User: What surface of the target does this binder cover?

Advisor: The target is an Sm domain-containing protein from the Asgard group of archaea. The binder, a nanobody, lies along an exposed strand edge and the neighbouring sheet face, which offer both backbone hydrogen bonds and aromatic side chains. All structures and binding outcomes here are computed predictions, not measurements.

User: The target sequence is: MSMSSIPVNSLRKALNKQVIIRLKDNVRYKGKLVSFDQNMNVWLRESTEIIEDEEVASYGDIFVRGNNILFVQVNIEDYPA

The starting nanobody is: QVQLQESGGGLVQAGGSLRLSCAASGRSISGYLMGWFRKAPGKEREFVAAIIASDGSTYYADSVKGRFAFSRDNAKNTVYLQMNSLKPEDTAVYYCVAARMSGAVLIFSRPSNYWGQGTQVTVSS

In silico complex, binder last:
């Protein structure tokens, strides 16, 4: 399945904003979107790892390989606990 | 355990070129993602480019695509960043980093990562 289903304009509009990245193993990372490329490789700042709806670690700067991303959630709002 | 030494920085006119080198010692780079980050005054440190040393796959920030080319020479345990069509906005201290390839996510805050001292690139108009 191609990552082309994620609109580039939606990612560009999310630059410098909070996003949540879900990986294919269902781990999520929340952080400020600093950069991305057309292969969906992404750079996050002030990132945290989320497992089963709990933030379990803070990692700061991370680089996420696009071939392991299931989807990216933009325009995030408060989530119920 | 991995030491990184950058070279090739300097002063160059806009439109010019520079080639940065990052020589690694202590361990083979083949197990690492090698990267370049830059820090300009008044800006946060930003990703520039990365290369997976084992297979040569490269990744670039949008601001440098088409102008910068990242390559490696595993026999010399060295990576290179060719910077063409330089602009004043490329002025920064450029840092080489080695991050161990250990999954889908590379975490640069970990103590196991290695950073060089940085090399100044200044692009005059």
């Amino acid at each position: 399945m191609s990552m082309s289903s994620i609109p580039v304009n939606s990612l560009r509009k999310a630059l410098n904003k909070q996003v949540i990245i879900r990986l294919k193993d269902n781990v999520r990372y929340k952080g400020k979107l600093v950069s991305f490329d057309q292969n969906m490789n992404v750079w996050l700042r002030e990132s945290t790892e989320i497992i089963e709806d709990e933030e379990v670690a803070s990692y700061g700067d991370i680089f996420v390989r696009g071939n392991n991303i299931l989807f990216v959630q933009v325009n995030i709002e408060d989530y119920p606990a | 355990q991995v030491q990184l030494q950058e070279s090739g920085g300097g002063l160059v006119q806009a439109g010019g070129s520079l080639r940065l080198s990052c020589a690694a010692s202590g361990r083979s780079i083949s197990g690492y993602l090698m990267g370049w980050f830059r820090k300009a005054p008044g800006k946060e440190r930003e990703f520039v480019a990365a290369i997976i040393a084992s297979d040569g796959s490269t990744y670039y920030a949008d601001s440098v695509k088409g102008r910068f080319a990242f390559s490696r020479d595993n026999a010399k345990n060295t990576v290179y960043l060719q910077m063409n069509s330089l602009k004043p906005e490329d002025t920064a201290v450029y840092y080489c980093v080695a991050a161990r390839m250990s999954g889908a996510v590379l975490i640069f805050s970990r103590p196991s990562n290695y950073w060089g001292q940085g090399t100044q690139v200044t692009v005059s108009s």

Both are numbered sequentially, with no antibody scheme. Trial 1 is I107Y, in the binder's CDR3. The isoleucine rests against target Y59 and I62. What happens?

Advisor: The variant is predicted to bind worse, and it has no reliable pose. A rigid ring with a polar tip may fit this patch less well than a compact hydrocarbon.

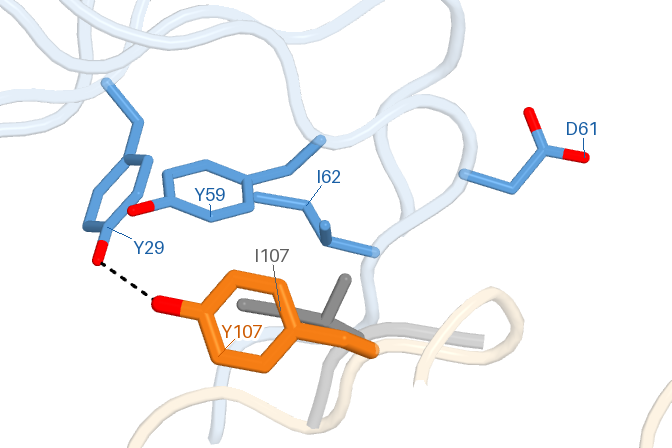
I107Y beside target Y29, Y59, D61 and I62, with the old side chain gray, the new one orange and target residues blue. The close-ups each come from a single predicted structure, whose polar contacts are dashed; the discussion ignores those that don't recur across predictions.

User: Trial 2 is L106E. This CDR3 leucine lies against target F63, and their backbones hydrogen-bond.

Advisor: The calculation disfavors it and cannot place the binder with confidence. Glutamate could still pair through its backbone, but its charge is probably a poor neighbour for a phenyl ring.

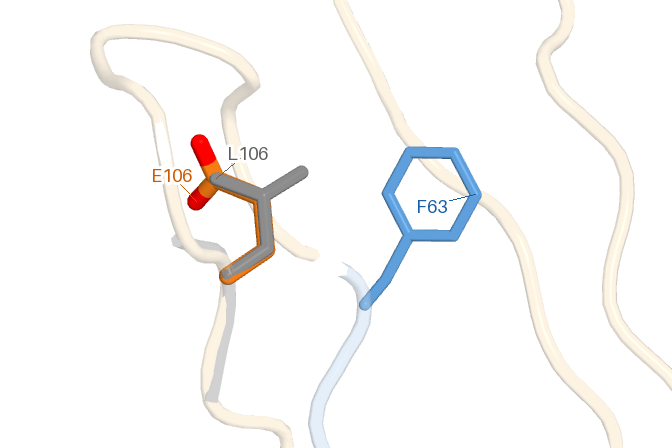
L106E with target F63.

User: Trial 3 combines L33K, Y59N and A104G. Binder L33 touches target F63, and binder Y59 touches N41 and F63. A104 pairs with the backbone of target R65 and touches N68.

Advisor: Predicted affinity is lower, with no dependable pose. Two hydrophobic partners of F63 become polar while CDR3 gains flexibility. Any of these could be responsible.

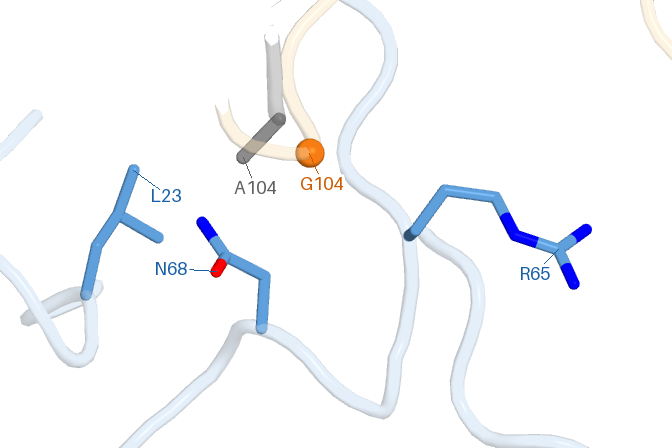
A104G with target L23, R65 and N68.

User: Trial 4 is S54D, in CDR2, where the serine has no consistent target contact.

Advisor: This change is expected to enhance affinity, so it becomes the current lead. The aspartate makes no lasting contact either, but the backbone of binder G103 gains a hydrogen bond to target R65. The effect may be indirect, since nothing at position 54 explains it.

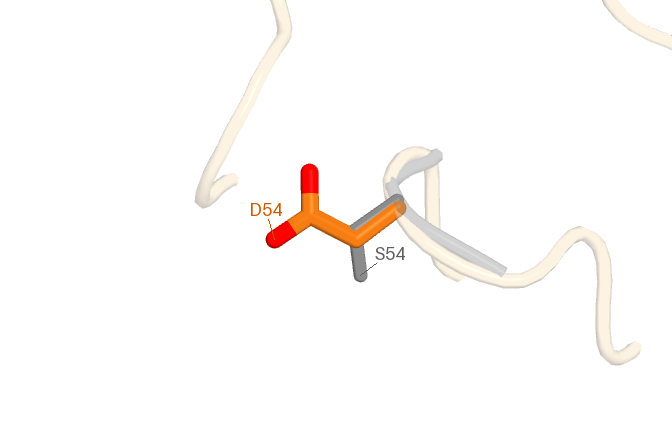
S54D, with the old binder laid onto the new pose and no target residue close enough to draw.

User: Trial 5 is I107T, replacing the isoleucine that meets target Y59 and I62.

Advisor: It is predicted to bind worse than the current lead. Threonine keeps I62 and hydrogen-bonds to the backbone of target D61, but loses target Y59. Elsewhere, contacts form with target F63, R65 and N41, while others to D37 and S35 disappear, as does the G103 bond. The new hydrogen bonds apparently do not repay the lost hydrophobic cover.

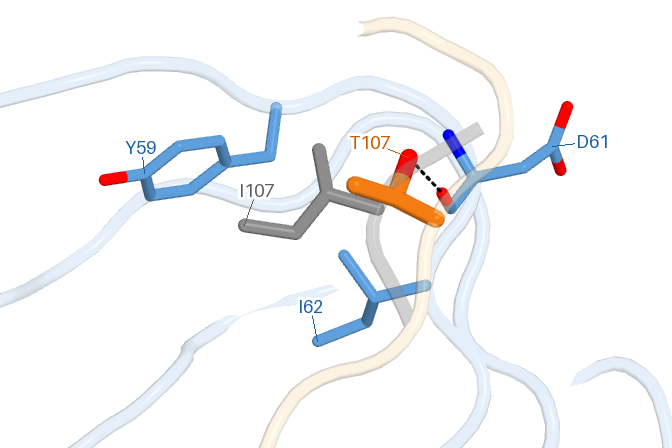
I107T with target Y59, D61 and I62.

User: Trial 6 is V105F. This CDR3 valine nestles among target Y29, I62 and V64.

Advisor: Predicted affinity is far lower, and no convincing pose emerges. The three target residues probably form a hollow too small for a ring.

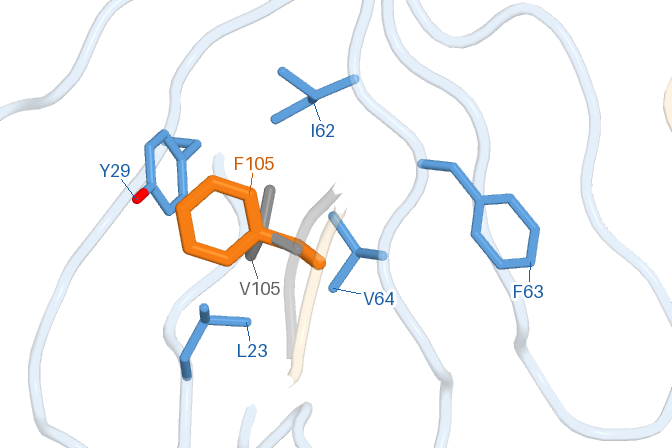
V105F with target L23, Y29, I62, F63 and V64.

User: Trial 7 puts a flexible side chain among those same three residues, with V105M.

Advisor: The calculation strongly disfavors it too, again leaving the pose uncertain. Hydrophobicity alone seems insufficient. Valine is short and branches next to the backbone, which likely suits both the hollow and an extended strand.

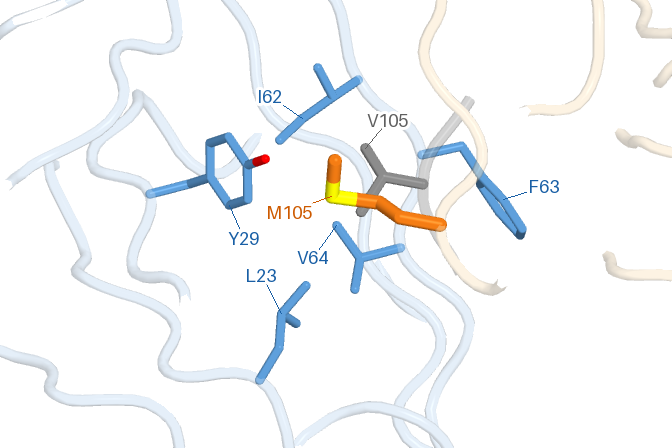
V105M with target L23, Y29, I62, F63 and V64.

User: Trial 8 is F108H. The phenylalanine contacts target W43, D61, I62 and F63, and pairs with the D61 backbone.

Advisor: A large drop in affinity is expected, and the complex has no trustworthy arrangement. Histidine is aromatic but smaller and more polar, so it probably fills this largely hydrophobic site poorly.

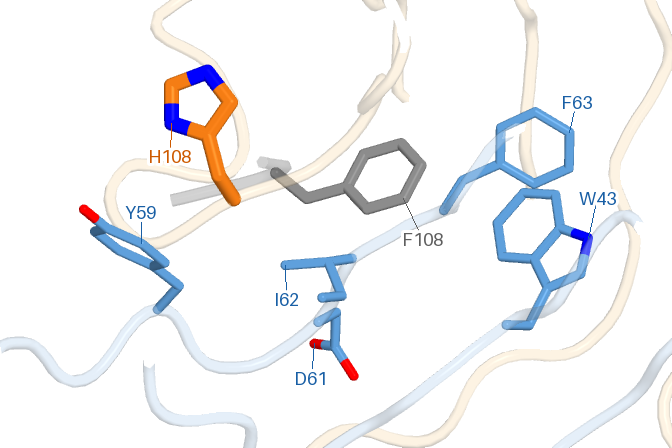
F108H laid onto the earlier design's pose, with target W43, Y59, D61, I62 and F63.

User: Trial 9 combines A104Y, V105I and L106P. The original residues meet target R65 and N68, the hollow at Y29, I62 and V64, and F63, respectively.

Advisor: The variant is predicted to bind far worse, with no clear placement. Proline lacks the amide hydrogen that position 106 could use to pair with F63, and the other two changes add bulk. Their effects cannot be separated.

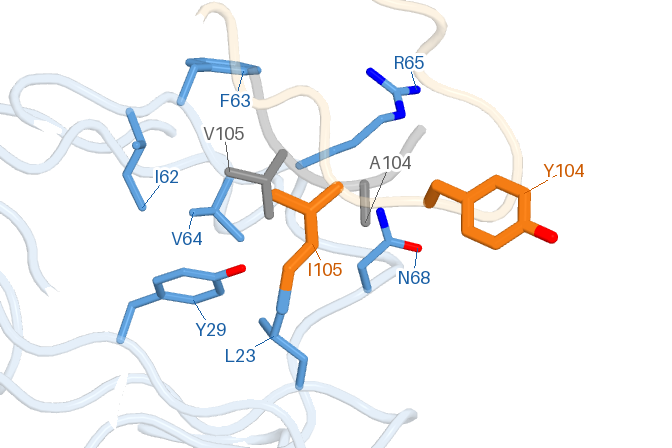
V105I and A104Y with target L23, Y29, I62, F63, V64, R65 and N68.

User: Trial 10 is L106I, at the leucine that meets target F63 through both backbone and side chain.

Advisor: Predicted affinity is much higher, and the current lead now carries S54D and L106I. Isoleucine keeps both interactions and also reaches target R65. Moving the branch next to the backbone may steady the strand shape while preserving hydrophobic bulk.

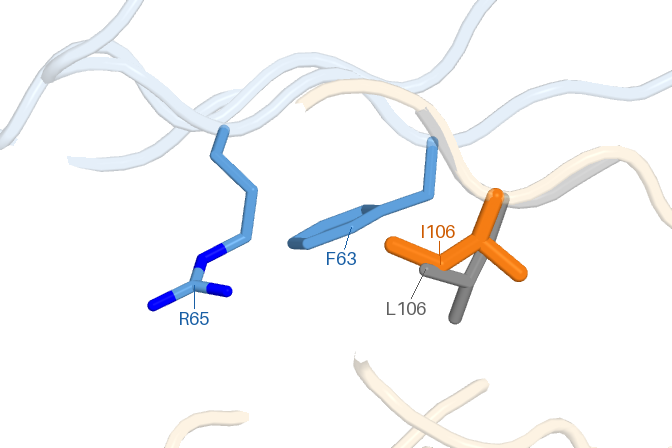
L106I with target F63 and R65.

User: Trial 11 is I52V. In the current lead, this CDR2 isoleucine leans on target F63.

Advisor: The change is expected to reduce affinity. Valine only grazes F63, and binder F108 loses its contact with target I62. The extra carbon of isoleucine seems to supply useful reach.

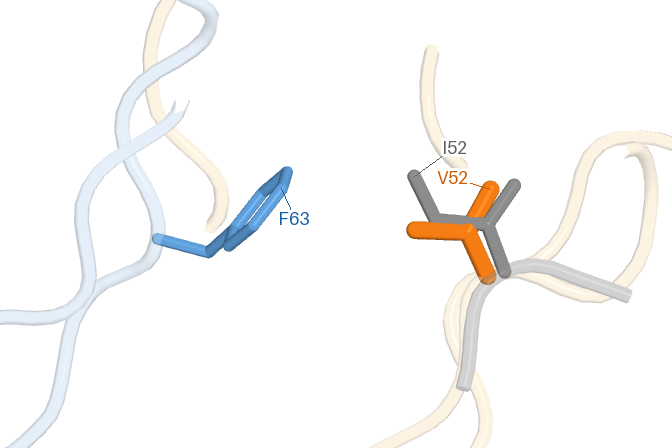
I52V with target F63.

User: Trial 12 combines Y59D, M101W and R110V. Binder Y59 now contacts target F36, D37, N41 and F63, and hydrogen-bonds to D37. M101 rests on target R65, and R110 brushes target Y59.

Advisor: This set is heavily disfavored by the calculation, and its pose is unresolved. Aspartate removes a ring and may repel target D37, though the bulky tryptophan or the loss of arginine could also matter.

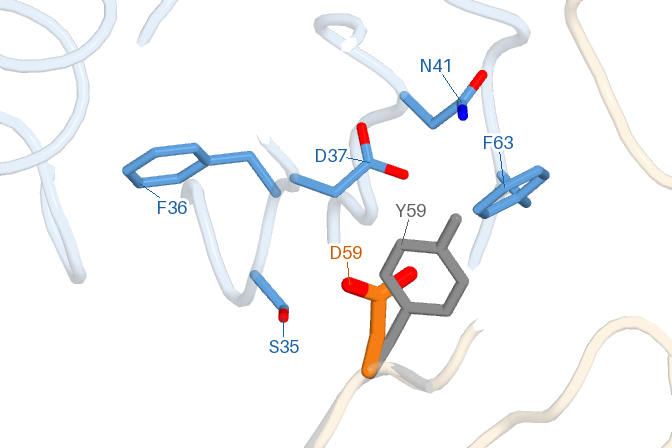
Y59D laid onto the earlier design's pose, with target S35, F36, D37, N41 and F63.

User: Trial 13 is A53S, at a CDR2 alanine with no regular target contact.

Advisor: Predicted affinity falls. Serine also stays off the target, yet binder I106 loses target R65, and binder S109 loses its hydrogen bond to the backbone of target Y59. A shift in the loops is possible, but the contacts reveal no direct cause.

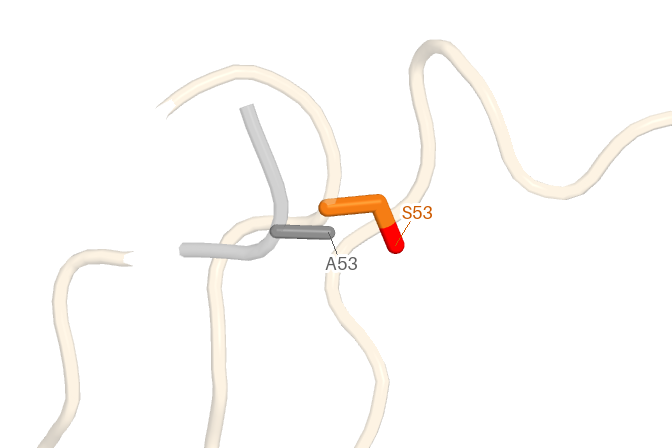
A53S, with no target residue close enough to draw.

User: Trial 14 combines A104S, I106V and I107F. A104 meets target R65 and N68, I106 meets F63 and R65, and I107 meets target Y59 and I62.

Advisor: Together they are predicted to bind worse. The backbone pairing survives, serine adds a hydrogen bond to N68, and phenylalanine keeps both neighbours, but valine misses R65. Binder F37, Y59 and F108 also lose target W43, F36 and I62, respectively. Looser packing may outweigh the new bond, though no single change can be blamed.

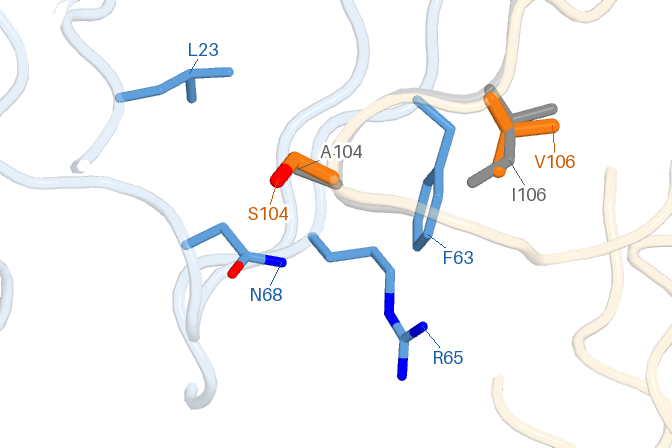
A104S and I106V with target L23, F63, R65 and N68.

User: Trial 15 combines Y59H, R100D and P111G. Binder Y59 contacts target F36, D37, N41 and F63, while R100 and P111 have no stable target contacts.

Advisor: The calculation favors this set, and all three changes join the current lead. Histidine hydrogen-bonds to target S35 and D37 and lies against S35, F36, D37 and F63, while D100 and G111 stay off the target. Binder L33 gains target W43, D55 bonds to N39 and S57 meets D37, although I106 loses R65. A compact polar ring plausibly suits this mixed surface, but the credit belongs to the group.

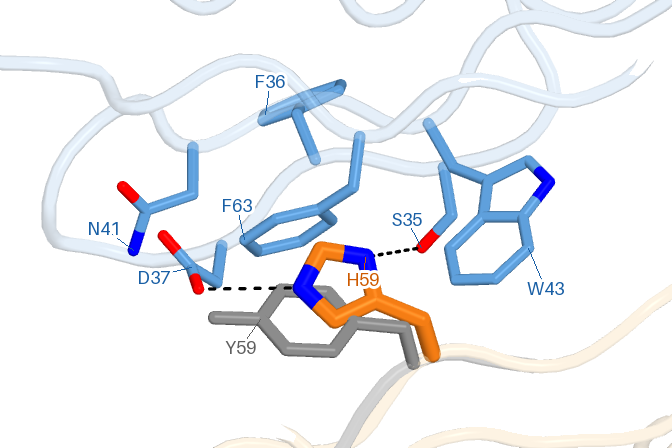
Y59H with target S35, F36, D37, N41, W43 and F63.

User: Trial 16 is I107E, at the isoleucine lying on target Y59 and I62.

Advisor: It is expected to reduce affinity sharply. Glutamate still touches both residues, but binder F108 loses target D61 and I62, and L33 loses W43. Binder H59 picks up N41 and W43, and I106 regains R65. A negative charge on a hydrophobic patch near target D61 is the likely cost.

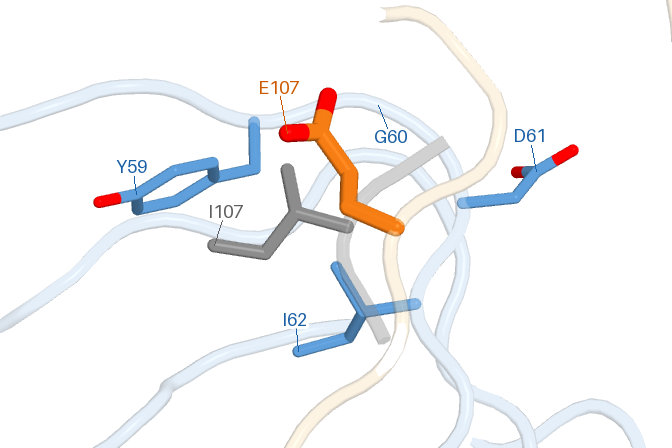
I107E with target Y59, G60, D61 and I62.

User: Trial 17 is A104P. The alanine pairs with the backbone of target R65 and touches N68.

Advisor: Predicted affinity is about the same, so the current lead stands. Proline keeps both interactions, and binder R110 gains a hydrogen bond to the backbone of target S58. Since proline has no amide hydrogen, the R65 bond presumably uses the carbonyl of residue 104.

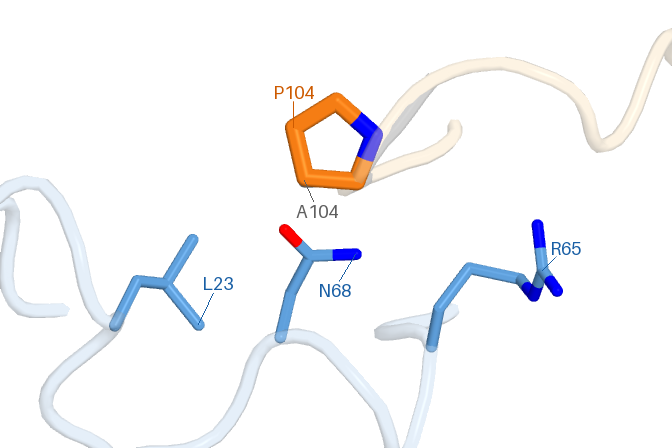
A104P with target L23, R65 and N68.

User: Which design is best overall?

Advisor: The design from trial 15, carrying S54D, Y59H, R100D, L106I and P111G. It is predicted to bind far better than the starting nanobody, with a confidently modelled interface.

Its sequence is: QVQLQESGGGLVQAGGSLRLSCAASGRSISGYLMGWFRKAPGKEREFVAAIIADDGSTHYADSVKGRFAFSRDNAKNTVYLQMNSLKPEDTAVYYCVAADMSGAVIIFSRGSNYWGQGTQVTVSS

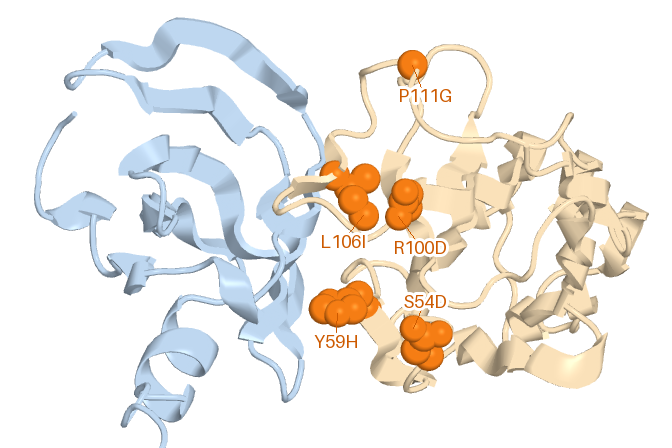
The final complex, with the target pale blue, the binder pale orange and side chains that differ from the start as orange spheres.

User: What does this target want from a binder?

Advisor: The predictions favor a CDR3 that extends the target's sheet, with binder residues 104, 106 and 108 pairing with the backbones of target R65, F63 and D61. Along that strand they prefer valine at 105 for the small hollow, isoleucine at 106 over F63, isoleucine at 107 against target Y59 and I62, and phenylalanine at 108 between W43 and F63. Position 104 accepts alanine or proline.

Around the strand, binder L33, F37, F47 and I52 provide hydrophobic cover for target W43 and F63. At the polar rim, the favored design places binder H59 by target S35 and D37, although histidine appears only alongside other changes. Away from the contacts, aspartate is favored at 54 and alanine at 53.

The calculations argue against longer or bulkier side chains at 105, negative charge at 106 or 107, polar replacements at 107 or 108, and shortening I52. Above all, they favor closely fitted hydrophobic packing along the paired strand, even over an extra hydrogen bond.